The target is a putative outer membrane lipoprotein from Shimia, and its sequence here may cover just one domain. The site is a largely helical surface with strands and loops around it, and the binder is a 93-residue helical minibinder.

Target sequence: MRFFGFRPIALGLCGLLSTPGAWALSPDEICSQMQAAYGVPAESCPLLTSEPVPAAQTPAASALPDDIEESHIFFPSGGARLDDTAKVKLATVAAVLESTPMRTACLRLTGHSDTIGSAQANQALALRRAEAVAEALKISLTDKSRILDVRSLGETLPLPDIPSNSRRNRRVTIEAKTCP

Starting binder: GRAESLFEELEEAAKKKDPEQLKAVAGELLIDMMRAARKKDDDSEEELEEYLELLAKNGKKILKAIKPSSELIKIAFKGLNLAMDILDYYKSQ

Every structure and every effect on binding below comes from computer prediction, not from experiment. Each trial mutates the best binder so far, called the parent, and is compared with it.

## Position 80

Is Leu80Ile a good idea or a bad idea for binding? Leu80, in the binder's fourth helix, rests against the target's Thr92.

A bad idea here: predicted binding drops, and the parent stays. Ile80 still touches Thr92, although the binder's Phe77 no longer does. Moving the side chain's branch may disturb nearby packing, but the contacts offer no clear explanation.

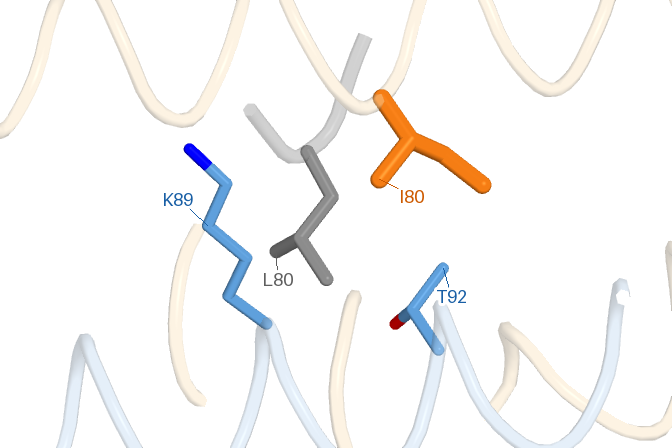
Leu80Ile beside the target's Lys89 and Thr92, with the old side chain in gray, the new one in orange and target residues in blue. Dashes in these pictures mark polar contacts in a single prediction; the text follows the consensus of the predictions, so the two can differ.

## Positions 38, 75 and 80

Does Arg38Trp + Ile75Leu + Leu80Gln improve binding? Arg38, in the second helix, hydrogen-bonds to the backbone of the target's Pro46. In the fourth, Ile75's backbone bonds to the target's Tyr38, and Leu80 meets its Thr92.

No, predicted binding is far worse, and the variant has no reliable placement on the target. Losing arginine's reach or putting a polar group at 80 could each hurt, but their effects cannot be separated.

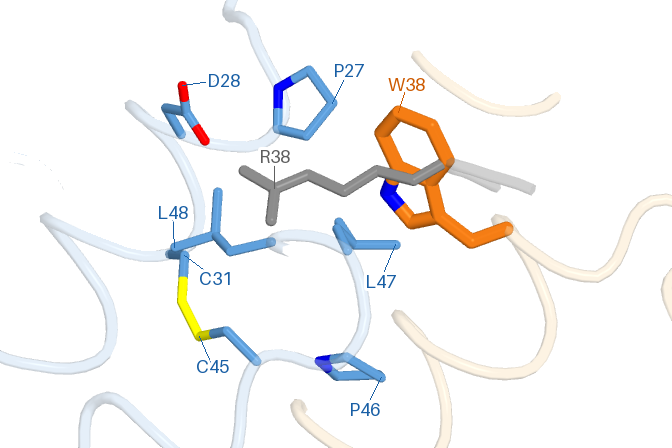
Arg38Trp near the target's Cys45, Pro46 and Leu47.

## Positions 27, 52 and 88

What does Gly27Glu + Leu52Phe + Asp88Thr do to affinity? Gly27, in the second helix, grazes the target's Tyr38 and Val40, and Leu52, in the third, grazes its Thr85. Asp88, in the fourth, lies against the target's Phe74 and Arg168.

Predicted affinity falls sharply, and the model cannot settle on a bound arrangement. Larger residues at 27 and 52 may crowd the interface, while threonine removes a negative charge near a target arginine. No single mutation can be blamed.

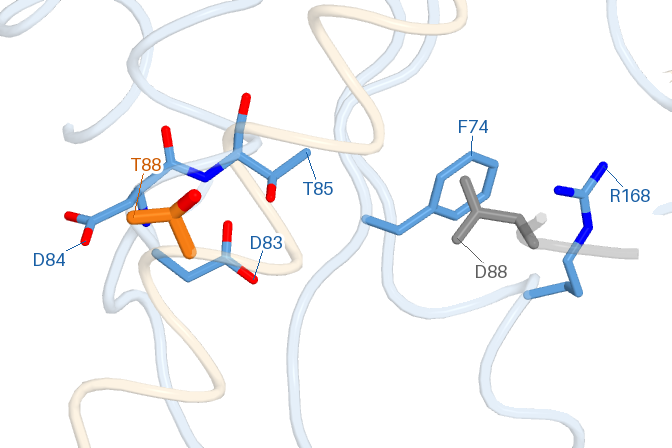
Asp88Thr, laid onto the parent's pose, near the target's Phe74, Asp83 and Arg168.

## Position 26

With Ala26Val, would the binder hold on more firmly? Ala26, in the second helix, touches the target's Tyr38.

No, it is predicted to hold about as firmly as before, so alanine stays. Val26 meets the same ring and finds no new partner, suggesting that the extra bulk fits but adds little.

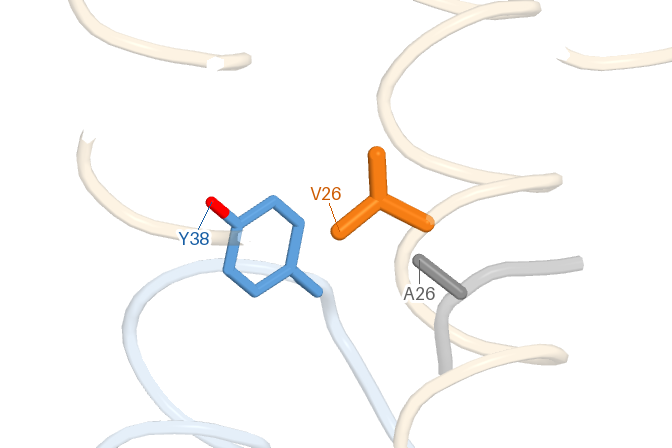
Ala26Val next to the target's Tyr38.

## Positions 78, 84 and 91

Does Lys78Leu + Met84Tyr + Lys91Gln compromise recognition? All three sit in the fourth helix. Lys78 hydrogen-bonds to the target's Gln33, forms a salt bridge with its Glu69 and leans on its Ala37 and Tyr38. Met84 contacts the target's Thr85 and Lys89, and Lys91 its Arg167.

Yes, predicted recognition suffers badly, leaving no trustworthy pose. Leucine cannot make lysine's polar bonds, a plausible cost, though the other mutations may contribute.

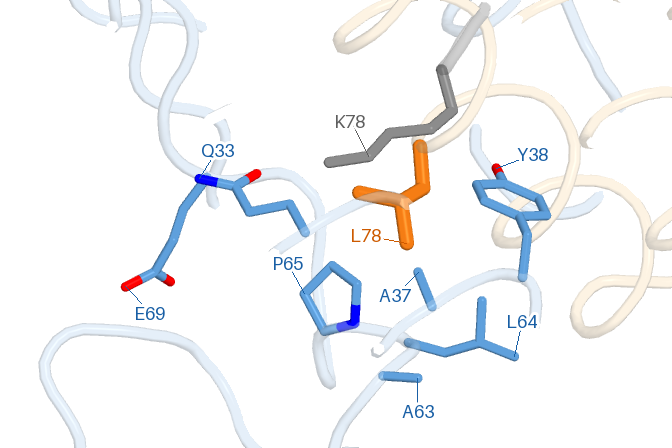
Lys78Leu among the target's Gln33, Ala37, Tyr38 and Glu69.

## Position 84

How about Met84Phe: good idea or bad? The flexible Met84 lies across the target's Thr85 and Lys89.

A good idea: predicted affinity rises greatly, and this becomes the parent. Phe84 keeps those partners and adds the target's Val88. The binder's Ala56 also reaches Val88, its Leu87 meets Thr85, and its Asn81 hydrogen-bonds to the target's Glu69. A broad, rigid ring probably covers the greasy parts of this target helix better than methionine does.

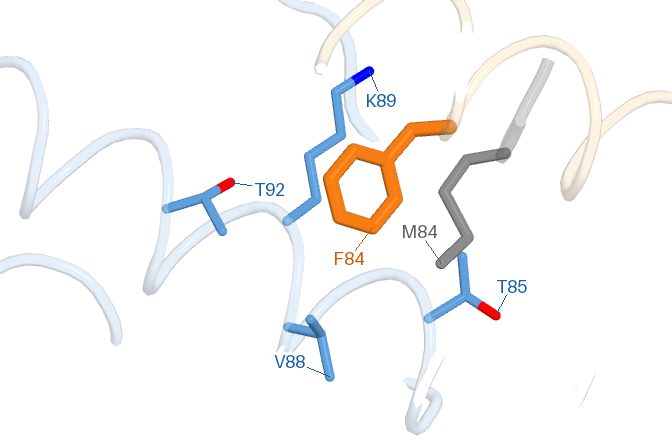
Met84Phe with the target's Thr85, Val88, Lys89 and Thr92.

## Positions 52, 70 and 78

Does Leu52Val + Ser70Phe + Lys78Arg improve binding? Leu52 now touches the target's Asp84, Thr85 and Val88. Ser70, early in the fourth helix, meets the target's Pro101, and Lys78 bonds with its Gln33 and Glu69.

No, predicted binding worsens, and the parent is kept. Phe70 gains the target's Pro65 and Ser99, but the shorter Val52 retains only Thr85, and Arg78 makes neither of lysine's bonds. Those losses may outweigh the gain. Keeping a charge does not guarantee keeping its partners.

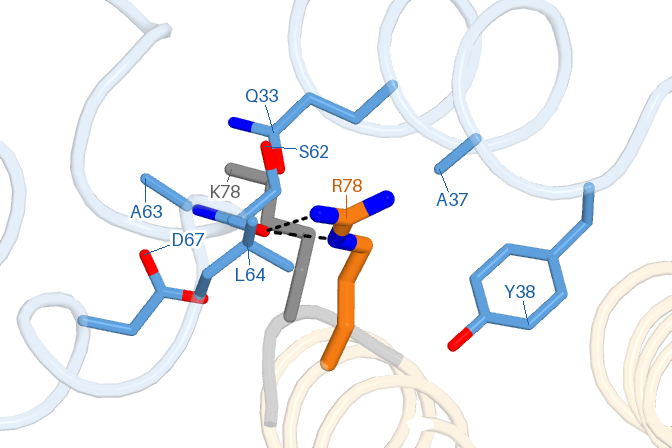
Lys78Arg near the target's Gln33, Ala37 and Tyr38.

## Position 73

How does Ile73Ala affect affinity? Ile73, in the fourth helix, sits against the target's Ser99.

Predicted affinity drops steeply, with no dependable bound structure, so isoleucine remains. That modest contact hardly explains so large a loss. Isoleucine's bulk may fill space beside the target's loop or support the binder's own fold.

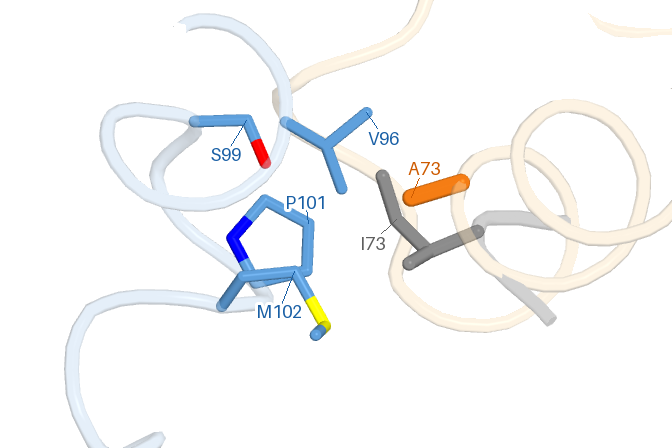
Ile73Ala near the target's Val96, Ser99, Pro101 and Met102.

## Position 67

Would Lys67Gln give a firmer grip? Lys67, in the loop before the fourth helix, only brushes the target's Thr100 and Pro101.

Yes, the predicted grip is firmer, and the mutation is carried forward. Gln67 lies against the target's Ser99 and hydrogen-bonds to both the side chain and backbone of its Thr100, which the binder's Pro68 now touches too. An amide can donate and accept hydrogen bonds, which likely suits this uncharged polar patch.

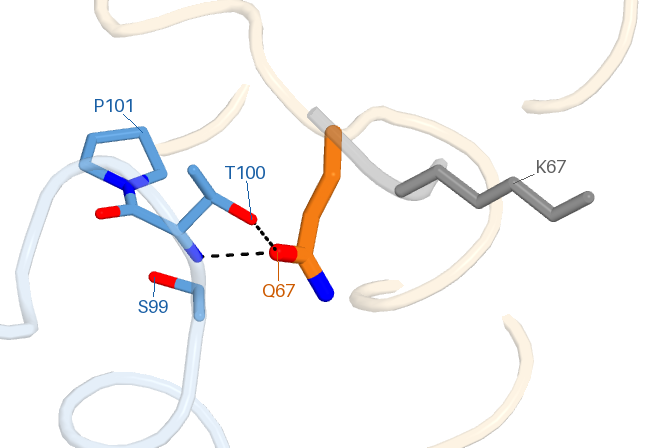
Lys67Gln beside the target's Ser99, Thr100 and Pro101.

## Position 68

Does Pro68Asp compromise recognition? Pro68, in the same loop, rests on the target's Thr100.

No, predicted recognition is essentially unaffected, and proline is kept. Asp68 hydrogen-bonds to Thr100, but the binder's Gln67 gives up its earlier bonds there for a backbone-to-backbone one. This looks like an even trade.

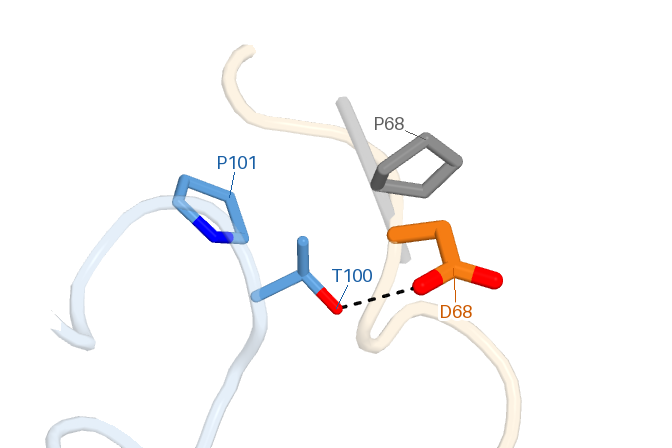
Pro68Asp next to the target's Thr100 and Pro101.

## Position 84 again

Is Phe84Tyr a good move or a bad one? Phe84 covers the target's Thr85, Val88 and Lys89.

A bad one: predicted binding drops, so phenylalanine stays. Tyr84 keeps those contacts and even hydrogen-bonds to the target's Thr92, while the binder's Leu52 loses the target's Thr85. The new bond may not repay the cost of fitting a hydroxyl into a snug spot and stripping away its water.

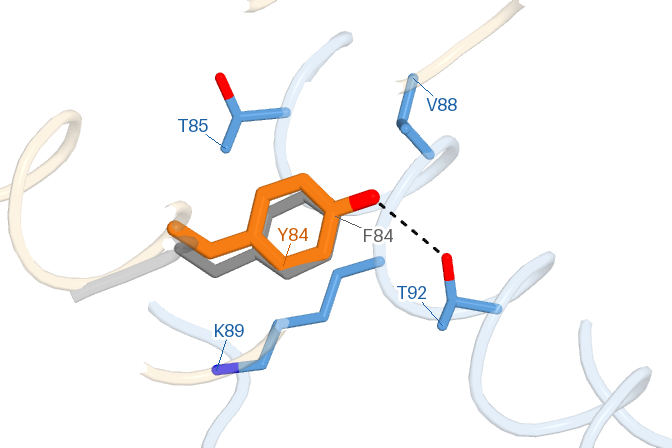
Phe84Tyr with the target's Thr85, Val88, Lys89 and Thr92.

## An amide at 84

Does Phe84Gln improve binding? It replaces the same ring on the target's Thr85, Val88 and Lys89.

No, predicted binding is far worse, and the binder shifts position. Gln84 leaves that patch for the target's Phe74, and the binder's Ala56 and Pro68 lose their holds on the target's Val88 and Thr100. A large nonpolar face at 84 appears to help seat the whole binder.

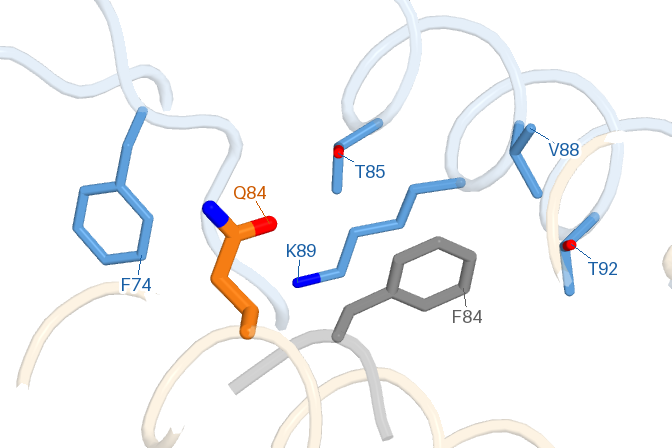
Phe84Gln with the target's Phe74, Thr85, Val88, Lys89 and Thr92.

## Position 92

What is the effect of Ser92Thr on affinity? Ser92, at the end of the fourth helix, has no consistent target partner in this parent.

There is no discernible predicted effect, and serine stays. The binder's Thr92 does touch the target's Arg168, but a small contact at the rim is probably worth little.

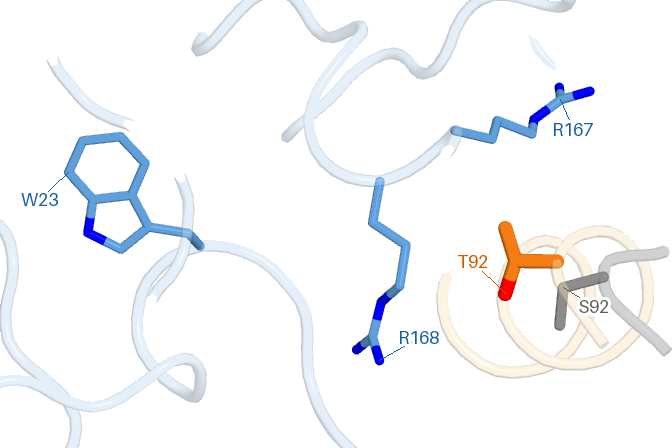
Ser92Thr near the target's Trp23, Arg167 and Arg168.

## Positions 55, 80 and 88

Would the binder hold more firmly with Leu55Ile + Leu80Ile + Asp88Glu? Leu55, in the third helix, skims the target's Val88, while Leu80 meets its Thr92 and Asp88 its Phe74.

Yes, more firmly by prediction, and all three enter the parent. Ile55 lightly touches Val88 and Thr92, and Ile80 stays on Thr92. The longer Glu88 keeps Phe74 and forms a salt bridge with the target's Arg167, despite approaching its negative Asp83. The binder's Asn81 also gains a hydrogen bond to the target's Lys89.

The salt bridge is a plausible contributor, but no mutation can be credited separately. Leu80Ile alone lowered predicted binding earlier, so it may be a passenger or depend on its new surroundings.

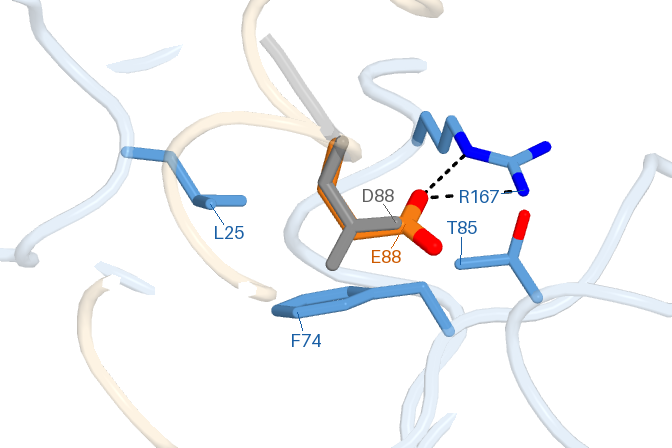
Asp88Glu among the target's Leu25, Phe74, Thr85 and Arg167.

## Position 92 again

Does Ser92Asp compromise recognition? Ser92 still makes no lasting contact with the target.

No, predicted recognition holds steady, and the parent is unchanged. Asp92 forms a salt bridge with the target's Arg168, but water probably competes well for charges at this edge.

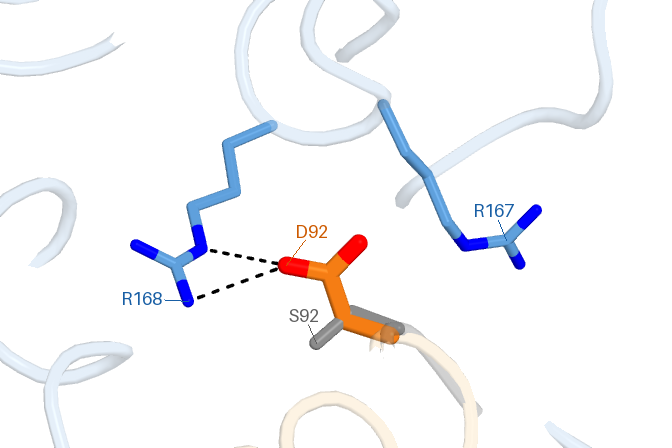
Ser92Asp beside the target's Arg167 and Arg168.

## Position 89

Tyr89Arg: good idea or bad idea? Tyr89, late in the fourth helix, lies against the target's Pro27.

Bad idea; predicted binding drops, and tyrosine stays. Arg89 touches the target's Ser26 and Pro27 but brings positive charge close to its Arg168, and the binder's Glu88 loses its salt bridge. Repulsion and the loss of a ring against proline are both likely costs.

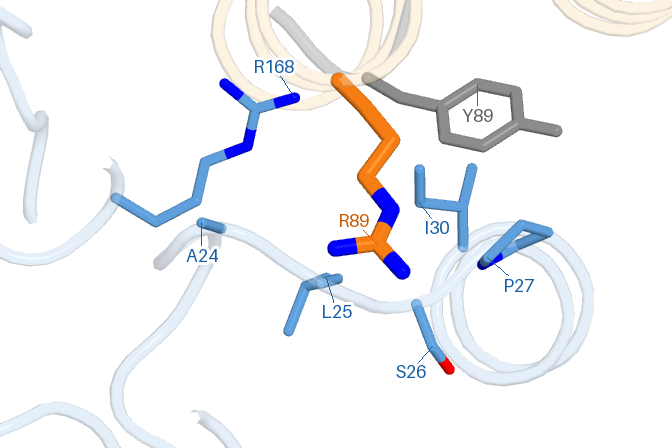
Tyr89Arg near the target's Ser26, Pro27 and Arg168.

## What this target wants

The best design carries Leu55Ile + Lys67Gln + Leu80Ile + Met84Phe + Asp88Glu. It is predicted to bind far better than the start, with a confidently modelled interface.

Final binder: GRAESLFEELEEAAKKKDPEQLKAVAGELLIDMMRAARKKDDDSEEELEEYLELIAKNGKKILKAIQPSSELIKIAFKGINLAFDILEYYKSQ

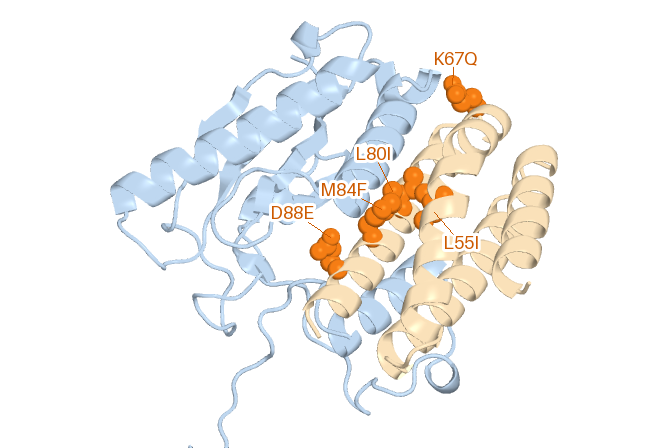
The final complex, with the target in pale blue, the binder in pale orange and side chains that differ from the start as orange spheres.

The predictions favor a binder anchored by its fourth helix. The clearest preferences are phenylalanine at 84 over the target's Thr85, Val88 and Lys89, isoleucine's bulk at 73, and tyrosine at 89 against the target's Pro27. In the loop, glutamine at 67 suits the target's Thr100. Glutamate at 88 pairs with the target's Arg167, and lysine at 78 looks worth keeping, though both were changed only alongside other mutations.

Around these, the modelled interface uses positions never varied: the binder's Leu30 and Leu82 cover the target's Met34 and Tyr38, Phe77 meets its Val93 and Val96, and Asn81 hydrogen-bonds to its Glu69, Ser71 and Lys89.

The predictions disfavor a hydroxyl or amide at 84, trimming 73 to alanine, and positive charge at 89. The substitutions tried at 26, 68 and 92 make little predicted difference, even when they add a hydrogen bond or salt bridge.